The surface we are looking at is a largely helical patch on an Impact N-terminal domain-containing protein from Fusarium. A helix with small, polar and hydrophobic side chains runs through it, and charged residues lie at either end. A 63-residue minibinder covers this patch with two helices.

The target sequence: MSAKRAVQSVLSKPSQPPSWTASKRITEFVAHVAPVTSPSQASSYVESLLESDKRIRNATHNITAWRVRAEGIEHQQFNDDGESGAGSRLLQLMQSMELWDSMVVVTRWYGGAPLGSKRFRLITAVASDAFARAGMVGDKKEEKAKGKKKK

The starting binder: MVYQALREPPDVKDPEAYLRELREDHELFLAIARRAGSPRAERVVERNFREQLADARRALARR

A model of the two together, with the target as the first chain:
Amino acid sequence: MSAKRAVQSVLSKPSQPPSWTASKRITEFVAHVAPVTSPSQASSYVESLLESDKRIRNATHNITAWRVRAEGIEHQQFNDDGESGAGSRLLQLMQSMELWDSMVVVTRWYGGAPLGSKRFRLITAVASDAFARAGMVGDKKEEKAKGKKKK
Amino acid sequence: MVYQALREPPDVKDPEAYLRELREDHELFLAIARRAGSPRAERVVERNFREQLADARRALARR
């Protein structure tokens, strides 16, 4: 009767499972990354991740960031999920890597002791590791496009 | 002139630590952009840092 949160999870199930790549887990943090082509797909992938693993679903924070380019329009967003400052740092990481059409979810379980600014380094480290394991690279290949002389 | 140092801003209990963290983030993101080999990413990282510094200075000046 009072299972309203469960009803919300059926709104946007992906037609195919997301192509997640996970980072190495560092203490209380793990990151998952996947390619995405739209903001709505990124949202549905977050729900899919939470449905796939009870431990992730029960984590203290699931911090997200994504950047997509569609028809020349850039869309980017983050969600701190209660970890103030974390989402914007994930977005900045993606910007520094020139990553598009991808997303990251960093899952954190509190260990009890406050980490202070160290938490941002760990968040960045697990996200970087996941992107690297997935082989995700940004738009840095302008040189080979220049060789063909057409923008 | 009454100096703002006589009253600490409510949300910035340690401005030096905040600025130090901002610089550390910048150094990290710049290193990442250089490793990626992207001059455009380096420009974005530099712009983000410049804007973050400007925002921090405005917040401190508003008391």

Every structure and binding effect I describe is a computational prediction, not a measurement. Each round makes substitutions in the baseline, the best design so far.

## Round 1: F29D

We begin in the binder's first helix, where F29 rests against the target's Q92, L93 and S96. When F29D is introduced, predicted binding declines sharply. The variant has no reliable placement on the target, probably because a short, charged side chain replaces a broad hydrophobic contact.

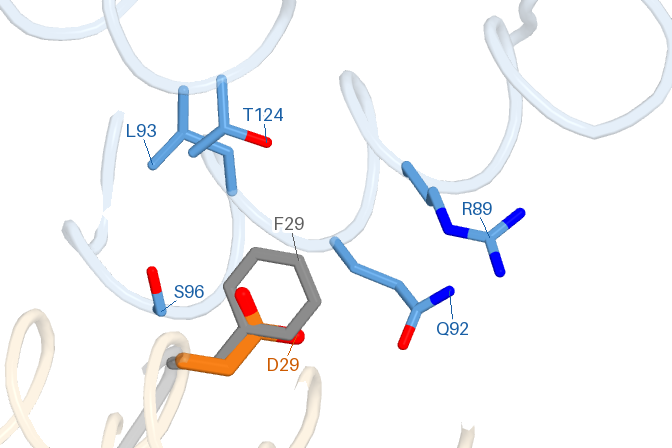
F29D overlaid on the earlier pose near Q92, L93 and S96, with the old side chain gray, the new one orange and target residues blue. Throughout, dashed lines are the polar contacts of just the one model drawn; the text follows the consensus of the predictions, so the two can differ.

## Round 2: F29V/I32K/A41L/V45M

All four of these binder residues touch the target's S96, with F29 also reaching Q92 and L93, I32 reaching M97, and A41 reaching E98. Carrying F29V/I32K/A41L/V45M, the modelled complex appears far less stable than the baseline. No convincing arrangement emerges. The fit around S96 may be disrupted, but I cannot single out one substitution.

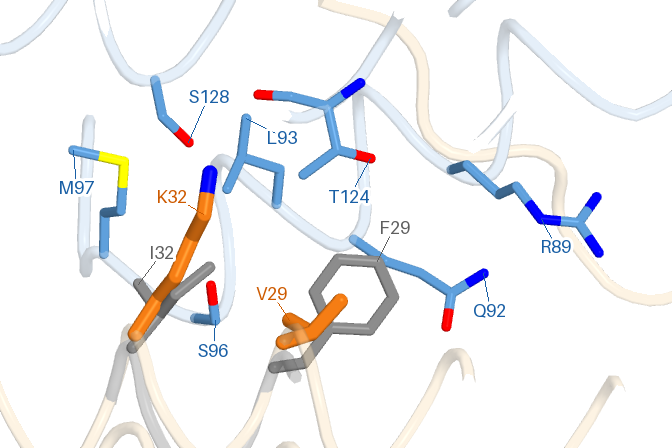
F29V and I32K on the earlier pose, beside L93, S96 and M97.

## Round 3: A41K

A41, in the binder's second helix, lies against the target's S96 and E98. Benchmarked against the baseline, A41K ranks far lower for predicted binding, and its position becomes uncertain. Lysine could in principle pair with E98, but there is probably too little room for it.

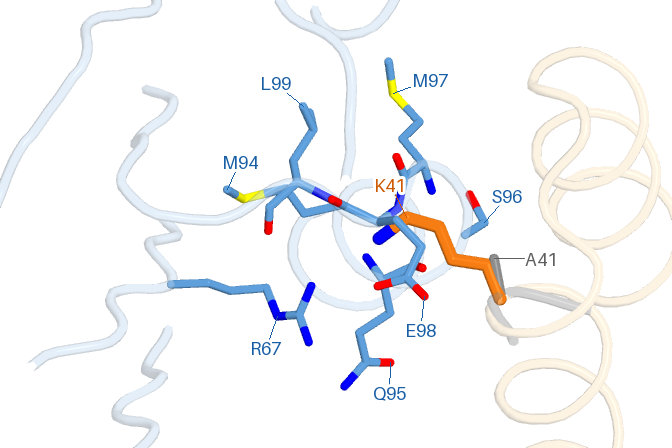
A41K on the earlier pose, near Q95, S96 and E98.

## Round 4: E21A/D25E/L28E/N48Q

Binder E21 touches target S117, D25 forms a salt bridge with R89, L28 grazes T124, and N48 hydrogen-bonds to Q95. If I had to sum up the prediction for E21A/D25E/L28E/N48Q, it'd be much worse. With no trustworthy complex to inspect and both helices altered, the cause stays open.

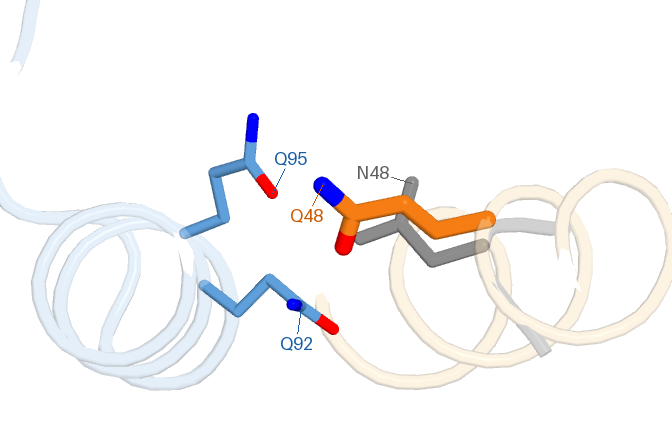
N48Q on the earlier pose, beside Q92 and Q95.

## Round 5: D25N

Now only the binder's D25, the salt-bridge partner of target R89, changes. When D25N goes into the baseline, predicted binding falls steeply, and the binder finds no dependable position. Asparagine has nearly the shape of aspartate without its charge, so the charge likely matters.

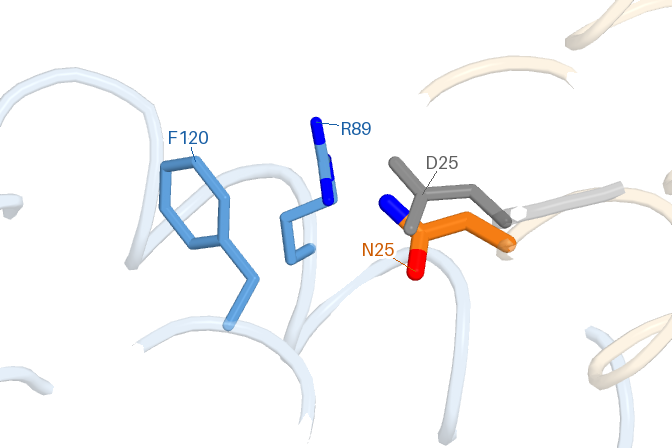
D25N with the target's R89 and F120.

## Round 6: E21L

E21, in the binder's first helix, leans on the target's S117. Carrying E21L, the modelled complex appears more stable, and this becomes the baseline.

The binder shifts, and L21 settles against target R89 and F120. Binder P10 gains contact with S84 and F120, while A33 eases away from S96 and R40 approaches the like-charged target R67. Leucine probably suits an aromatic ring and the hydrocarbon stem of an arginine better than glutamate does.

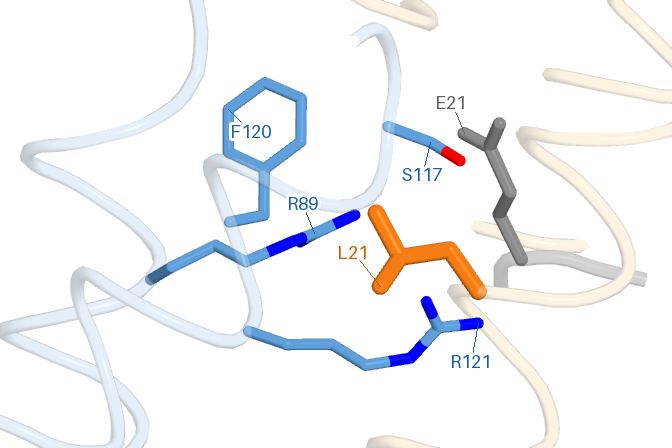
E21L among R89, S117, F120 and R121.

## Round 7: L28Y

The binder's L28 only brushes the target's T124. Benchmarked against the new baseline, L28Y ranks lower for predicted binding. Tyrosine does make fuller contact with T124, and the binder moves, taking its R40 away from target R67. Both sound helpful, so these contacts do not explain the decline.

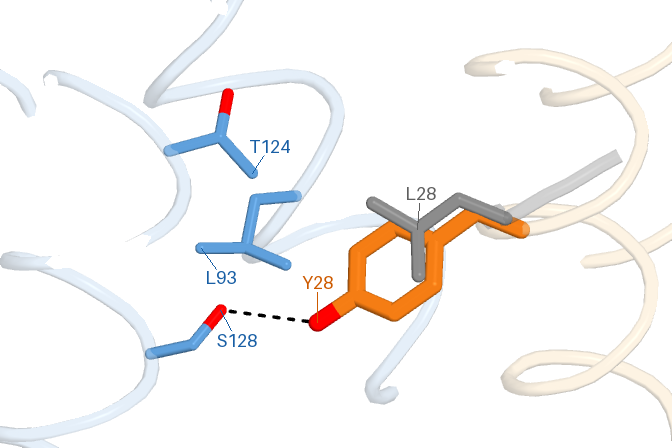
L28Y near L93, T124 and S128.

## Round 8: M1V/G37N/A41S/R43E

Of these binder residues, only A41 has steady partners, the target's S96 and E98. My verdict on M1V/G37N/A41S/R43E, as computed, is much worse.

S41 keeps touching S96 and hydrogen-bonds to E98 and the backbone of Q95, while V1 makes a backbone hydrogen bond with target H75. N37 and E43 stay clear. Binder R40 leaves R67, but R35 nears the target's K141, another like charge. That repulsion or the loss of a flexible loop glycine might contribute, though neither is isolated.

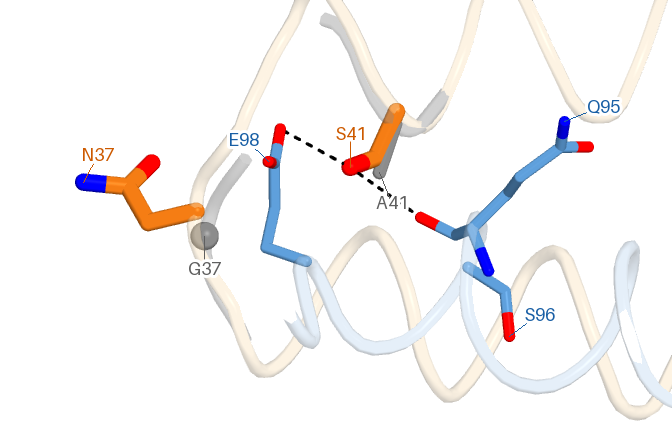
A41S and G37N with Q95, S96 and E98.

## Round 9: V44I

V44, on the binder's second helix, sits against the target's Q95. When V44I is introduced, predicted binding holds about steady, and we keep valine. Isoleucine meets the same Q95, so its extra carbon seems to be tolerated without adding anything useful.

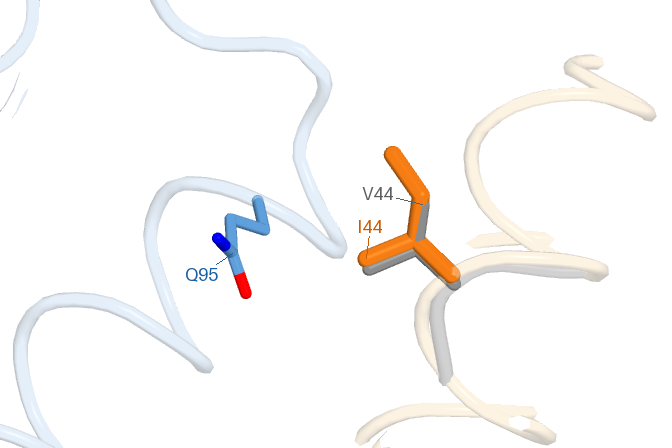
V44I beside Q95.

## Round 10: A41L

We return to binder A41, next to target S96 and E98. Carrying A41L, the modelled complex appears far less stable than the baseline, with no well-defined binding mode. Both a charged and a hydrophobic replacement have now cost heavily on their own, which points to size as the problem.

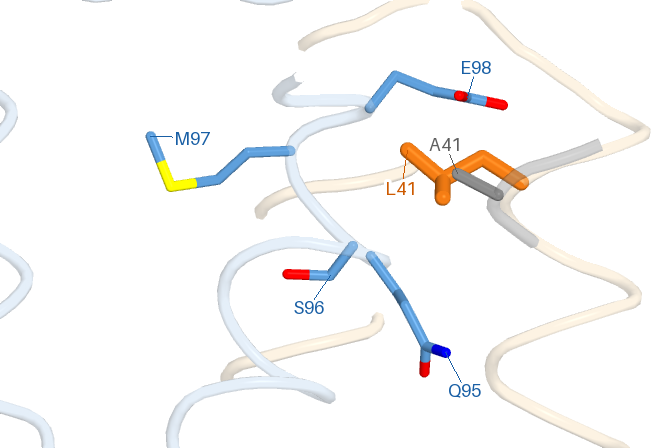
A41L on the earlier pose, near S96, M97 and E98.

## Round 11: P10I/D25Y/I32L/A41N

Binder P10 touches target S84, G85 and F120, and D25 pairs with R89. I32 covers S96 and M97, and A41 meets S96 and E98. Against the baseline, P10I/D25Y/I32L/A41N ranks far lower for predicted binding and cannot be placed reliably. Losing the acid at 25 and enlarging 41 are both suspects, but their effects cannot be separated.

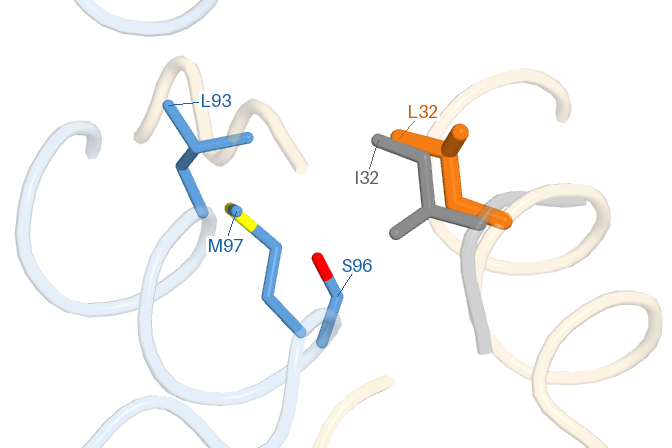
I32L on the earlier pose, beside L93, S96 and M97.

## Round 12: Y3F/Q4L/L28F/R43E

These binder residues make light contact at most. Y3 skims target Q76, F78, L91 and Q95, Q4 skims F78, L28 grazes T124, and R43 has no steady partner. Summed up, the prediction for Y3F/Q4L/L28F/R43E is much worse. No credible complex forms, and such faint original contacts do not tell us why.

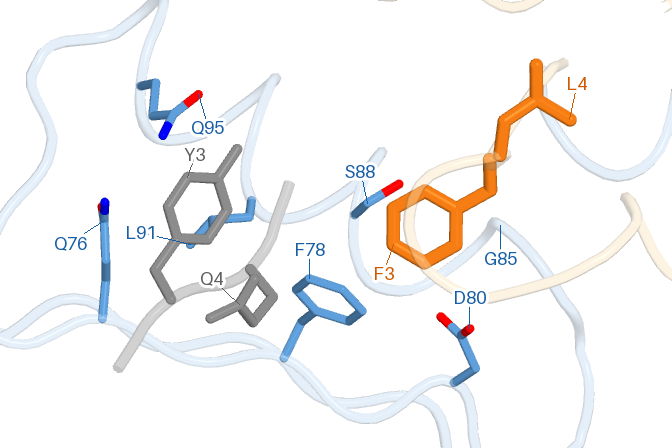
Y3F and Q4L on the earlier pose, near Q76, F78, L91 and Q95.

## Round 13: A33N

In the baseline, binder A33 is just within reach of target S96. When A33N is introduced, predicted binding drops sharply, and the placement is no longer dependable. Asparagine is larger, more polar and less suited to a helix than alanine, so it may crowd the interface or unsettle the binder itself.

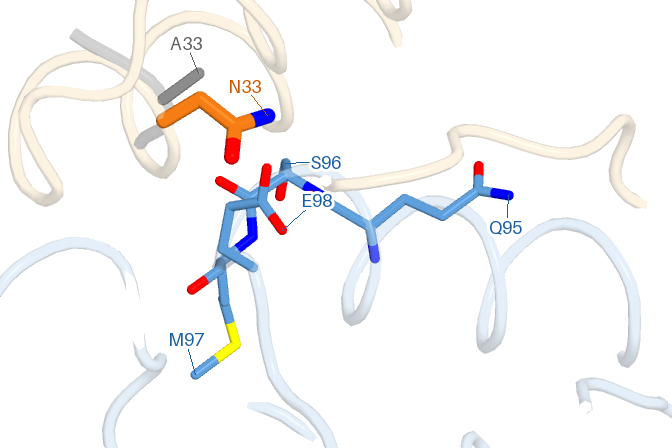
A33N on the earlier pose, near S96, M97 and E98.

## Round 14: D25E/E27A/A36K/Q52M

Binder D25 holds the salt bridge to target R89, and E27 has no steady contact. A36 grazes K140, and Q52 now only brushes R89 and Q92. Carrying D25E/E27A/A36K/Q52M, the modelled complex appears far more stable, and all four substitutions enter the baseline.

E25 keeps the salt bridge and also lies along R89, while K36 reaches the target's M97 and E98. A27 stays clear, and M52 remains marginal. Binder L21 trades R89 for R121, and R40 moves away from R67. The longer side chains at 25 and 36 plausibly improve the fit, but the credit belongs to the set. Notice that D25E was also in the unfavorable set of round 4.

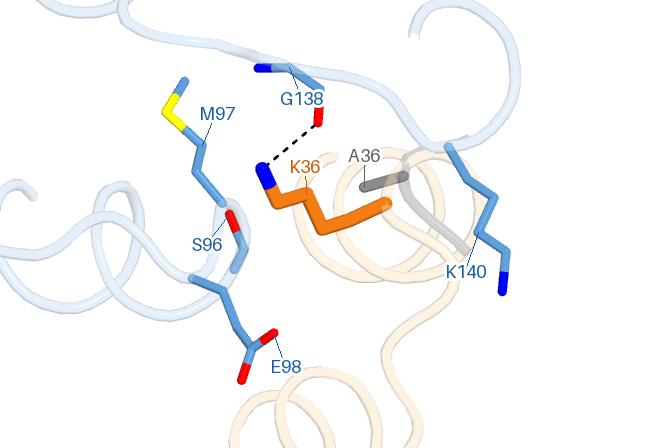
A36K with M97, E98 and K140.

## Round 15: L21Q/E25H/K36A/M52L

Binder L21 now touches target S117, F120 and R121, and E25 pairs with R89. K36 lies against M97 and E98, while M52 skims R89 and Q92. Benchmarked against this baseline, L21Q/E25H/K36A/M52L ranks far lower for predicted binding, with no reliable bound arrangement. Giving up a hydrophobic contact, an acid and the lysine's reach together could account for that.

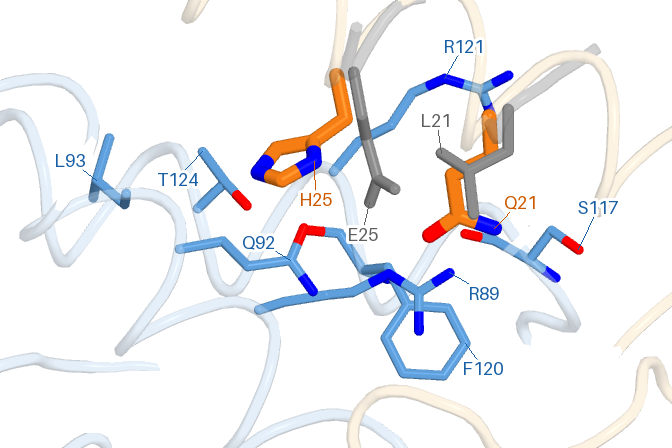
L21Q and E25H on the earlier pose, near R89, S117, F120 and R121.

## Round 16: E25Q

Here binder E25, which lies along target R89 and forms a salt bridge with it, changes alone. If I had to sum up the prediction for E25Q, it'd be much worse.

Q25 hydrogen-bonds to the target's R89, T124 and the backbone of F120. Binder F29 also gains contact with T124, and M52 with R89. As with D25N, an amide replaces an acid, and I infer that these added contacts cannot make up for the missing charge.

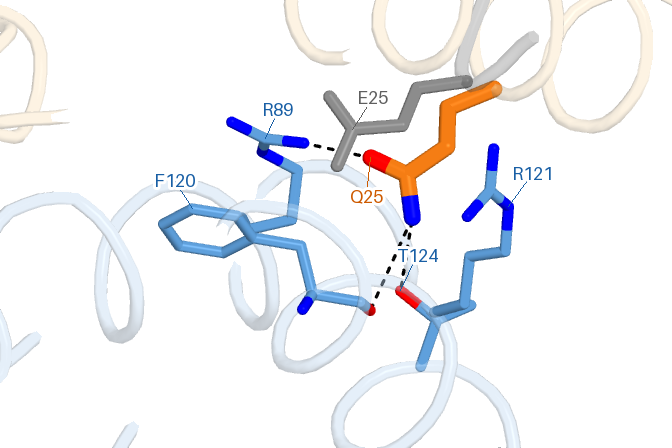
E25Q among R89, F120, R121 and T124.

## Round 17: Q4M

Q4, in the binder's opening loop, now rests on the target's L91. When Q4M is introduced, predicted binding stays about level, so glutamine remains. Methionine contacts target Q76 instead, apparently exchanging one peripheral contact for another of similar worth.

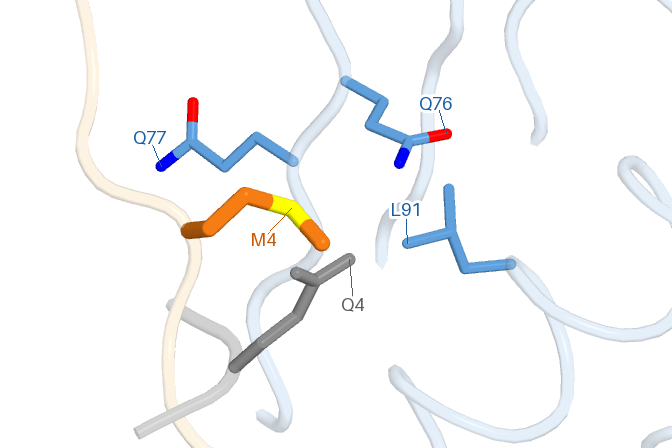
Q4M near Q76, Q77 and L91, with the old binder laid onto the new pose.

## Round 18: Y18F

Y18, in the binder's first helix, lies against target R89 and hydrogen-bonds to it. Carrying Y18F, the modelled complex appears less stable than the baseline.

F18 loses the hydrogen bond and only grazes R89 and S117. Binder P10 and D11 gain contact with target G116, and D11 hydrogen-bonds to the backbone of S117, evidently without compensating. The tyrosine hydroxyl probably helps hold the ring against R89.

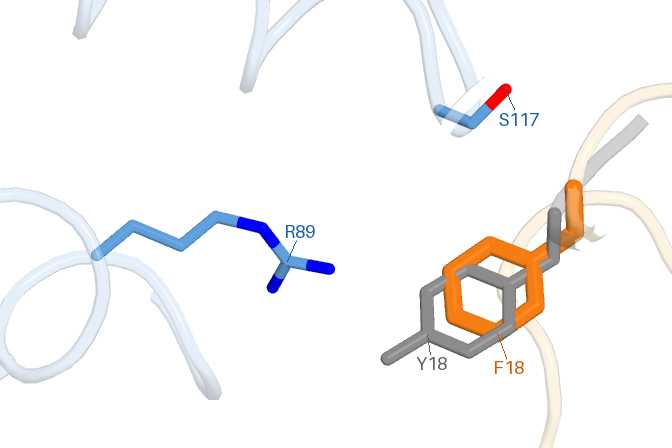
Y18F beside R89 and S117.

## What the target asks of a binder

The best design overall comes from round 14 and differs from the start by E21L/D25E/E27A/A36K/Q52M. Its interface is modelled with confidence, and its predicted binding is far better than the starting binder's.

The final sequence: MVYQALREPPDVKDPEAYLRLLREEHALFLAIARRKGSPRAERVVERNFREMLADARRALARR

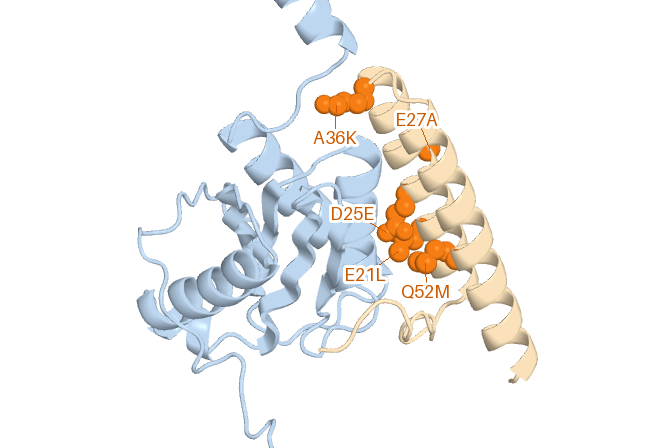
The whole final complex, with the target pale blue, the binder pale orange and the side chains that differ from the start as orange spheres.

Around the target's R89, the predictions favor an acid at binder position 25 and a tyrosine at 18. Nearby, they favor leucine at 21 against S117, F120 and R121, with binder P10 also touching F120 and E24 pairing with R121.

Along the target helix from Q92 to M97, they favor a large hydrophobic residue at 29, here phenylalanine, and small alanines at 33 and 41. Binder I32, V45 and N48 also line this helix, and K36 reaches M97 and E98, though none was varied alone. Position 44 accepts valine or isoleucine, and position 4 glutamine or methionine.

What the predictions disfavor is neutralizing position 25, putting aspartate at 29, enlarging the alanines close to S96, or placing tyrosine at 28. Extra contacts and hydrogen bonds do not by themselves mean better predicted binding on this surface, where charge at R89 and a close fit around S96 appear to count for more.